Designing an antibody Fv against cysteine dioxygenase

The binder covered a patch of neighbouring loops on cysteine dioxygenase from Streptomyces massasporeus, a surface mixing hydrophobic, polar and charged side chains. Nothing here was measured: every structure and outcome is a computed prediction.

Target sequence: MAPPQEHPGTVAEFVGLARSLAADRSQWEHLVRYDAAGRWYHRLRAGPGYEVWLLTWVPGQGSGLHNHGRSSGVLTVLAGTLTERTDVGRRVLRPGAQRVFAPGSVHQIDNDTLQPAVSLHVYHPALTPMPTHPAAHGEAHTQPGPVTA

Starting design: VH: DVQLQESGPSLVKPSQTLSLTCSVTGDSITSDSWSWIRKFPGNRLEYMGYVDFDGDTYYNPSLKSRISITRDTSKNQYYLDLNSVTTEDTATYYCANNDHGYWGQGTLVTVSA VL: DIVLTQSPATLSVTPGNSVSLSCRASQSISLILHWYQQKSHESPRLLIKAADILESGIPSRFSGSGSGTDFTLSINSVETEDFGMYFCQQSFRYPYTFGGGTKLEIK

Predicted structure:
Amino acid sequence: MAPPQEHPGTVAEFVGLARSLAADRSQWEHLVRYDAAGRWYHRLRAGPGYEVWLLTWVPGQGSGLHNHGRSSGVLTVLAGTLTERTDVGRRVLRPGAQRVFAPGSVHQIDNDTLQPAVSLHVYHPALTPMPTHPAAHGEAHTQPGPVTA
Amino acid sequence: DVQLQESGPSLVKPSQTLSLTCSVTGDSITSDSWSWIRKFPGNRLEYMGYVDFDGDTYYNPSLKSRISITRDTSKNQYYLDLNSVTTEDTATYYCANNDHGYWGQGTLVTVSA
Amino acid sequence: DIVLTQSPATLSVTPGNSVSLSCRASQSISLILHWYQQKSHESPRLLIKAADILESGIPSRFSGSGSGTDFTLSINSVETEDFGMYFCQQSFRYPYTFGGGTKLEIK
Repeated sequence: MAPPQEHPGTVAEFVGLARSLAADRSQWEHLVRYDAAGRWYHRLRAGPGYEVWLLTWVPGQGSGLHNHGRSSGVLTVLAGTLTERTDVGRRVLRPGAQRVFAPGSVHQIDNDTLQPAVSLHVYHPALTPMPTHPAAHGEAHTQPGPVTA
Repeated sequence: DVQLQESGPSLVKPSQTLSLTCSVTGDSITSDSWSWIRKFPGNRLEYMGYVDFDGDTYYNPSLKSRISITRDTSKNQYYLDLNSVTTEDTATYYCANNDHGYWGQGTLVTVSA
Repeated sequence: DIVLTQSPATLSVTPGNSVSLSCRASQSISLILHWYQQKSHESPRLLIKAADILESGIPSRFSGSGSGTDFTLSINSVETEDFGMYFCQQSFRYPYTFGGGTKLEIK
């Protein structure tokens, strides 16, 4: 008999984890930083087969058009507003909005508004190796964090 | 495309409630956040508060005991109520889209006995 | 509250010359500083968002720079339609605040 799991292993469980983290601002709000050079990102958690990333988007920042390689993901907007663009249109994502994306899906995420935005991203499996130290304030580059492949 | 128009009285007596309406065309008020901003004589601007896409409100702490912002999604309108006004509330009042920086034309409200 | 201090309060310029307007924040606001123009009897018009992004439809003689606490709006070769009030505004942290304004007037 397998021991009880203490961490999520399915897409539905990852959605629930993201929603739980979003609802408890004490787990992420104090970590939020912004970077003028590019999106700021911070790995909030690493578990078996998944990672959770916190991203910030000052007005005008975006991910560029990209896909997620072999990973599935859950994007949750924590604060502010983001716009997702795909080949079929655009979608406005407000706080609490969640998007589940399949491996290989192609999109672009932008902050089109005048306010900063914060998002939480769960990847499973964890993305192909990313920069090992997300820039703490002003050192982040425009190259991919958790939402780009 | 998005247009905002303020309406309401131009003269209000001290101690009364100042009530204004913002009519929005070109977009649904449930799609965005909508604010009230005022400009005092002497060109000082004050951000008064906003109502978000869920209908939740955020008020400037300097006004929070006196201010109320509400909306009517069926009329695509949102409202400002400012209680217990004094002559220091004389200003031009603007409604504005919070996320994209669209402003109405403004309406001058004078508070005078 | 985050205080924005604009200087100078009034700036007189001959059309054709270039000017720079200053906005200083009481604490870091990253890039989250916007510039508005307001001419007499008009509503404010967004010129620059996020310190340096020119709003669609705004002439390229307008530009912005800065981050953190110090921000500049530049107008290259001022034209007569540019005279009026200029305000900076931060939307980094609520309550959002405006600077006191700079009046740009003909010399």

Numbering runs sequentially along each chain. Binder residues are marked VH or VL, and unmarked residues are the target's. Each step made substitutions in the incumbent, the best design so far.

Step 1. VH S31T, VH F53Y and VL H34R brought a large predicted loss in binding. VH S31 had grazed R94, VH F53 had rested against R94 and P95, and VL H34 had touched L114 and hydrogen-bonded to its backbone. The variant could not be placed reliably. A long, charged arginine may have fitted poorly beside L114.

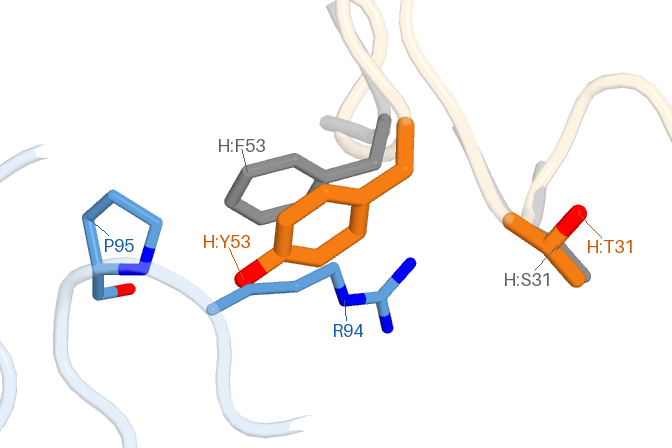
VH F53Y and VH S31T overlaid on the incumbent's pose near R94 and P95, with old side chains gray, new ones orange and target residues blue. Dashes in these pictures mark polar contacts in a single prediction; the text counts only contacts that most of the models share.

Step 2. VH T30E, VH N98Y and VH D99F were expected to weaken binding greatly. The original residues had made backbone hydrogen bonds with R94, Q115 and L114, respectively, and VH D99 had also leaned on T113. No dependable pose emerged, perhaps because two new rings crowded the close approach of the backbones.

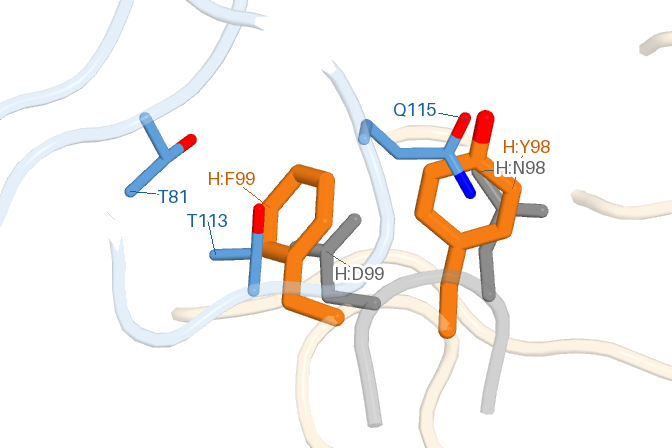
VH D99F and VH N98Y with T81, T113 and Q115.

Step 3. In silico, VH F53W, VL S30K and VL S91Y lowered affinity sharply. VL S30 had brushed Y34, A36 and V58, while VL S91 had hydrogen-bonded to the L114 backbone. The new contacts were uncertain, but tyrosine may have needed more room than the serine's site offered.

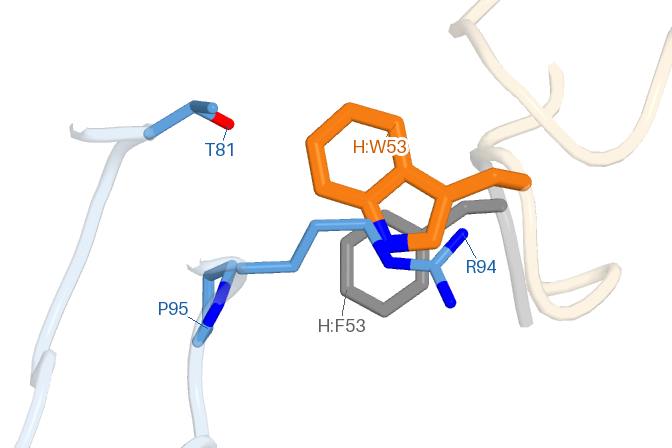
VH F53W overlaid on the incumbent's pose near T81, R94 and P95.

Step 4. Against the incumbent, VH D99G, VH G101S and VL F92K gave much poorer predicted binding. VH G101 had skimmed L114, and VL F92 had lain against Y34. No convincing complex formed. Glycine may have loosened the loop that met T113 and L114, and lysine may have been a poor partner for Y34.

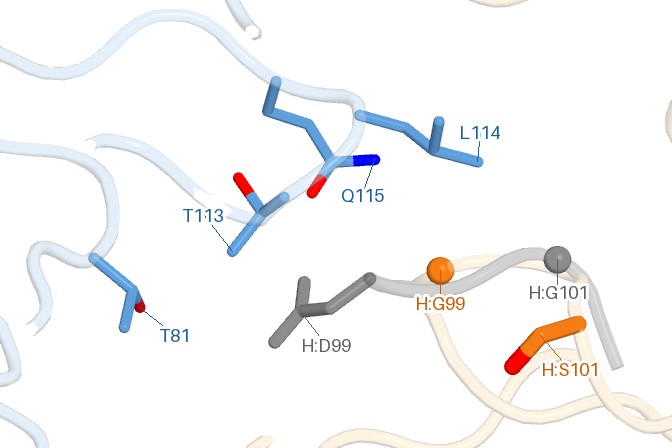
VH D99G and VH G101S overlaid on the incumbent's pose near T81, T113, L114 and Q115.

Step 5. For VH S31G, VH F53L and VL I32N, the computed consequence was a large loss. VL I32 had nestled among V58, P59 and P116, a nonpolar cluster offering an amide little to bond with. That was a plausible cause, though the pose was too uncertain to confirm it.

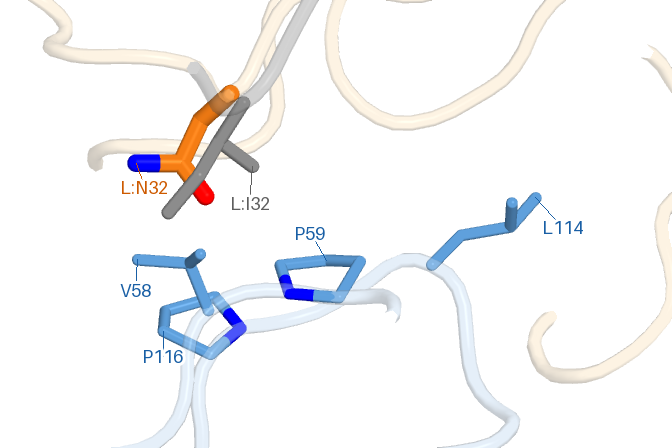
VL I32N overlaid on the incumbent's pose near V58, P59, L114 and P116.

Step 6. VH H100W, VL S91W and VL F92Y were predicted to weaken binding severely. All enlarged side chains already engaged with the target, at T113, L114 and Y34 respectively. The variant found no trustworthy pose, possibly through crowding.

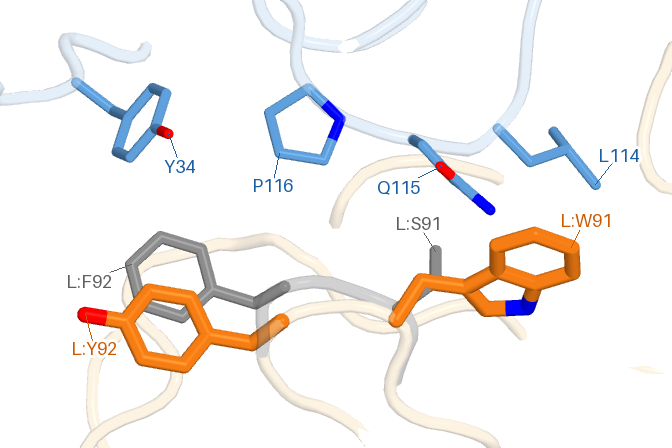
VL S91W and VL F92Y with Y34, L114, Q115 and P116.

Step 7. As modelled, VL S30Y and VL S91Y cut affinity steeply. Rings replaced the serines beside Y34 and L114, and the binding geometry became unclear. Recurring from step 3, VL S91Y was the likelier suspect.

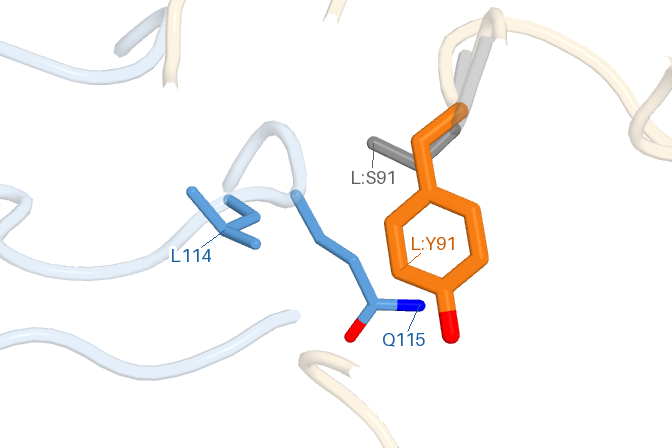
VL S91Y with L114 and Q115.

Step 8. Compared with the incumbent, VH N98D, VH D99N and VL S30I improved predicted binding. The similarly sized VH replacements preserved the backbone bonds with Q115 and L114 and the contact with T113. VL I30 packed against Y34 and A36, which serine had only brushed. That added hydrophobic contact may explain the gain, though it was not tested alone. All three were carried forward.

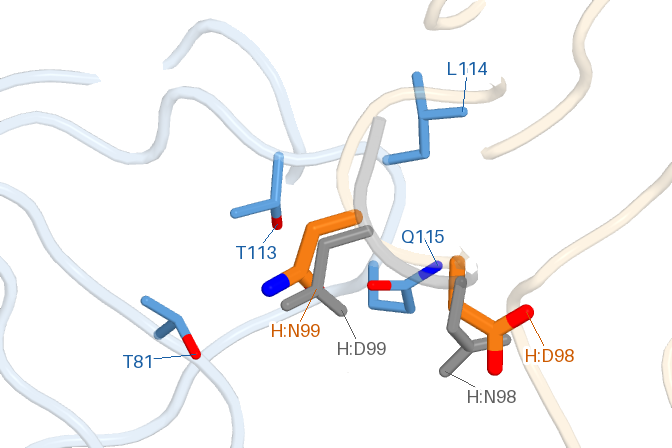
VH D99N and VH N98D with T81, T113, L114 and Q115.

Step 9. VH S31D, VH F53S and VL Y96F made essentially no computed difference. VH position 31 lost the backbone bond it had by then formed with R94, VH S53 gave up the packing against R94 and P95, and VL F96 still lay against Q115. The VH F53 ring therefore seemed dispensable, unless the other substitutions compensated. The incumbent stayed.

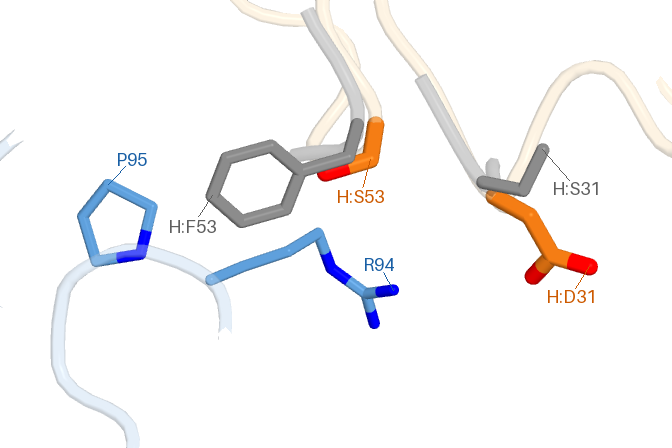
VH F53S and VH S31D with R94 and P95.

Step 10. VH F53E, VL I32V and VL A50Y were expected to weaken binding markedly. The variant had no reliable placement. Valine may have underfilled the site among V58, P59 and P116, or tyrosine overfilled the spot where VL A50 had met P59.

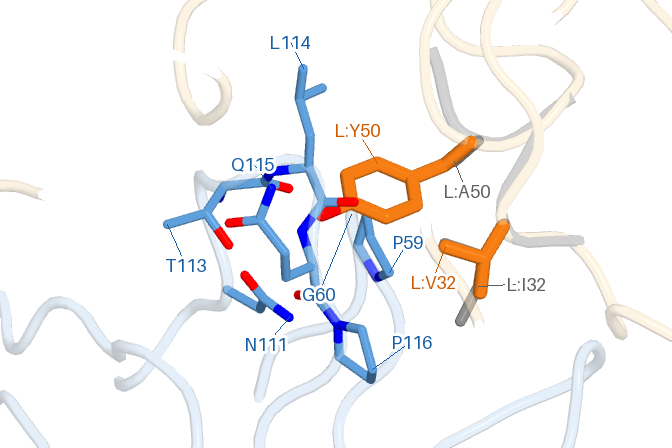
VL I32V and VL A50Y overlaid on the incumbent's pose near P59, G60, L114 and P116.

Step 11. In silico, VH T30R, VL S91D and VL F92Y greatly lowered affinity. VH R30 lost threonine's faint touch on R94, while VL Y92 still packed against Y34. VL D91 exchanged the bond to the L114 backbone for one to Q115. Burying a carboxylate near a leucine may have cost more than that bond repaid.

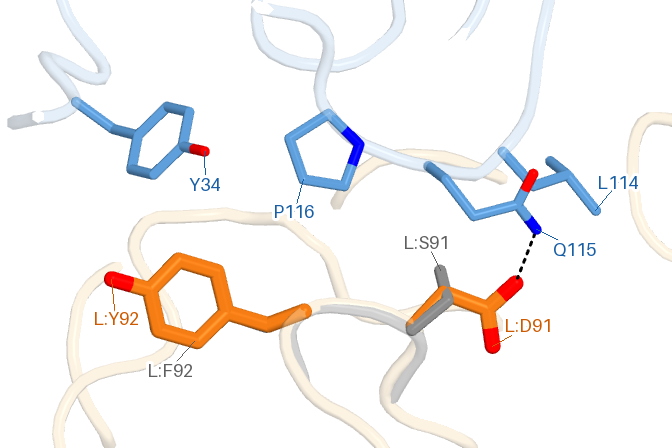
VL S91D and VL F92Y with Y34, L114, Q115 and P116.

Step 12. Relative to the incumbent, VH F53I, VL I32F and VL S91M diminished predicted binding. VH I53 kept R94 but lost P95, VL F32 added Y34 to its partners, and VL M91 packed against L114 instead of hydrogen-bonding to it. Q115 lost its bond with VH D98 and gained one with VL Y94. These mixed changes did not clearly explain the decline.

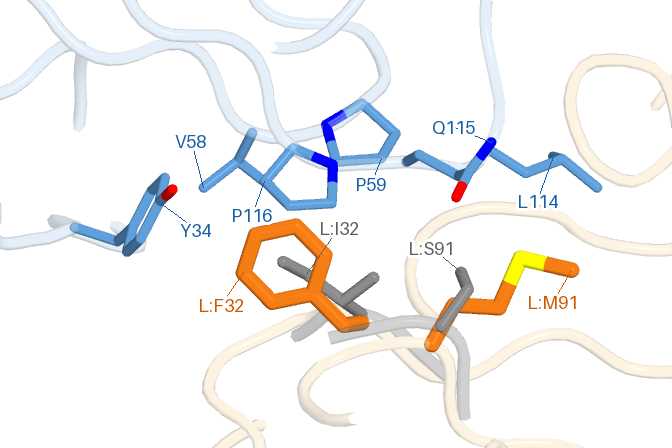
VL I32F and VL S91M with Y34, V58, P59, L114, Q115 and P116.

Step 13. The modelled result of VH F53R and VL S91Y was a large loss, with no credible pose. Arginine may have repelled R94 where phenylalanine had rested, and tyrosine again may have crowded L114.

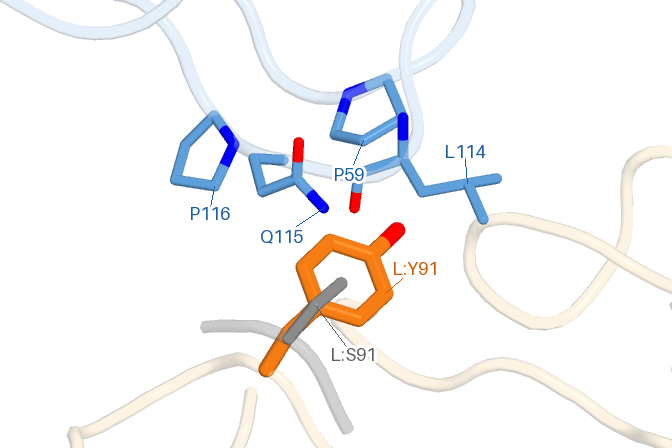
VL S91Y overlaid on the incumbent's pose near P59, L114, Q115 and P116.

Step 14. VH S33D and VL S91L were predicted to strengthen binding. VH position 33 made no lasting contact before or after. VL L91 traded serine's hydrogen bond for packing against both L114 and Q115, and the VH D98 bond to Q115 disappeared. Leucine probably filled the space without a ring's bulk or a charge, and reached Q115 where methionine had not, although VH D33 may have helped indirectly. Both were kept.

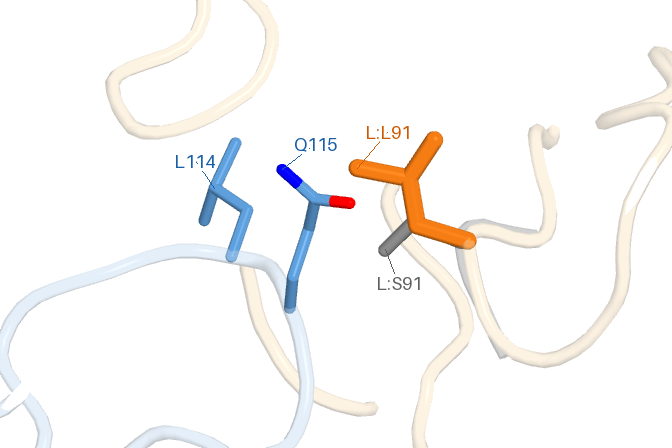
VL S91L with L114 and Q115.

Step 15. As computed, VH N99M, VL F92M and VL R93L reduced affinity substantially. VH M99 retained T113 and the L114 backbone bond and reached T81, but lost the hydrogen bond asparagine had by then made to Q115. VL M92 still met Y34, whereas VL L93 lost arginine's slight contact with it. The missing polar bond may have mattered most.

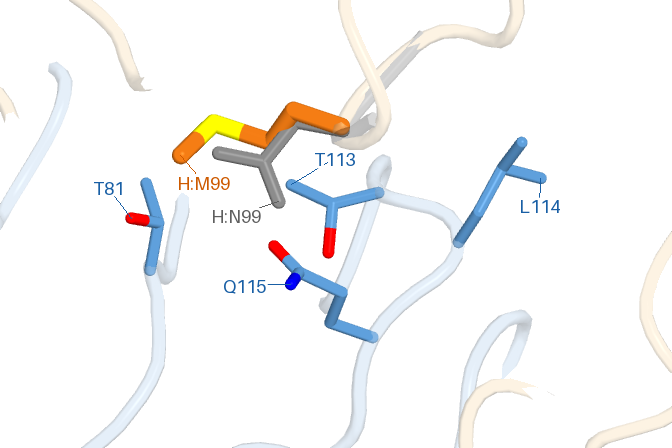
VH N99M with T81, T113, L114 and Q115.

Step 16. Set against the incumbent, VL D52S, VL F92L and VL Y96H improved predicted binding. VL position 52 stayed clear of the target, and VL L92 maintained the packing against Y34. VL H96 both hydrogen-bonded to Q115, as tyrosine did in the incumbent, and packed against it. Elsewhere, VL Y94 bonded to Q115, and VH D32 settled against R94 in a salt bridge. The smaller side chains may have let the Fv seat better. All three were retained.

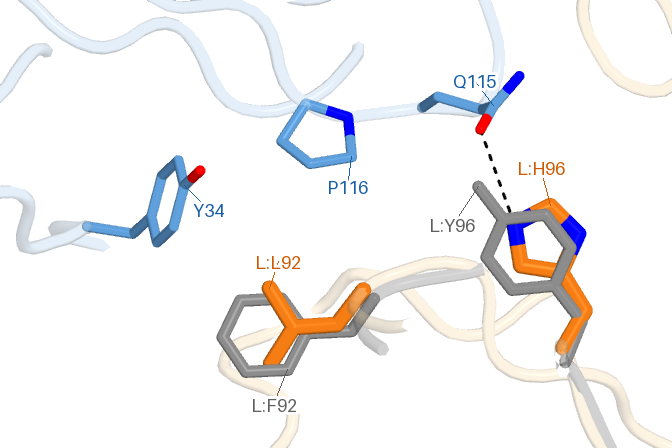
VL F92L and VL Y96H with Y34, Q115 and P116.

Step 17. VH D32Y, VH H100R and VL K49V produced a large predicted loss. VH Y32 abandoned R94 and merely grazed T81 and V92. VH R100, like histidine, touched the target only lightly, and VL V49 preserved the packing against L114. Losing the salt bridge was the likeliest cause.

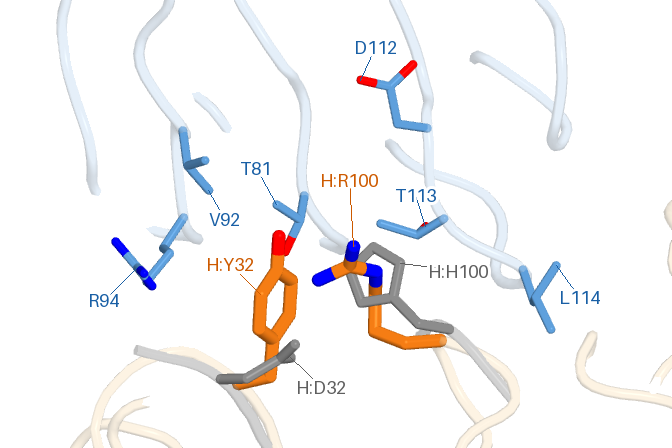
VH H100R and VH D32Y with T81, V92, R94, D112, T113 and L114.

The best design came from step 16, with a confidently modelled interface and far better predicted binding than the start. It carried VH S33D, VH N98D, VH D99N, VL S30I, VL D52S, VL S91L, VL F92L and VL Y96H.

Final design: VH: DVQLQESGPSLVKPSQTLSLTCSVTGDSITSDDWSWIRKFPGNRLEYMGYVDFDGDTYYNPSLKSRISITRDTSKNQYYLDLNSVTTEDTATYYCANDNHGYWGQGTLVTVSA VL: DIVLTQSPATLSVTPGNSVSLSCRASQSIILILHWYQQKSHESPRLLIKAASILESGIPSRFSGSGSGTDFTLSINSVETEDFGMYFCQQLLRYPHTFGGGTKLEIK

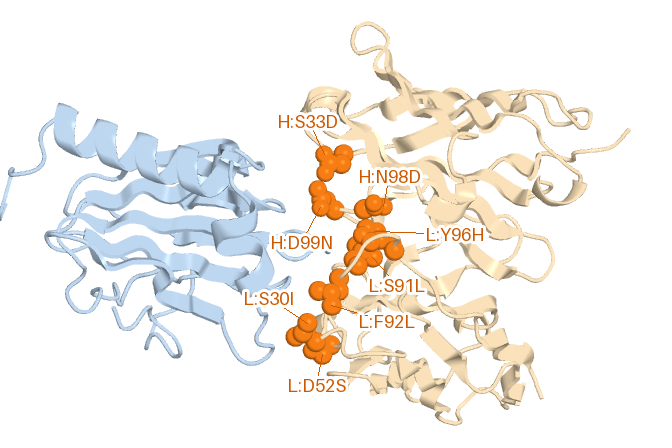
The final complex, with the target pale blue, the binder pale orange and side chains that differ from the start as orange spheres.

The predictions favored an interface centred on L114 and Q115. L114 was enclosed by VL H34, VL L46, VL K49 and VL L91, with its backbone bonded to VL H34 and VH N99. Q115 suited hydrogen-bonding side chains at VH 99, VL 94 and VL 96. Aliphatic residues at VL 30, 31, 32, 50 and 92 covered Y34, A36, V58, P59 and P116. R94 suited an acid at VH 32, while the ring at VH 53 seemed less essential.

Because substitutions were always tested together, the warnings remain inferences. The predictions argued against rings or an acid at VL 91, extra bulk at VL 34 or VL 50, replacing VL I32, and giving up either the amide at VH 99 or the salt bridge to R94.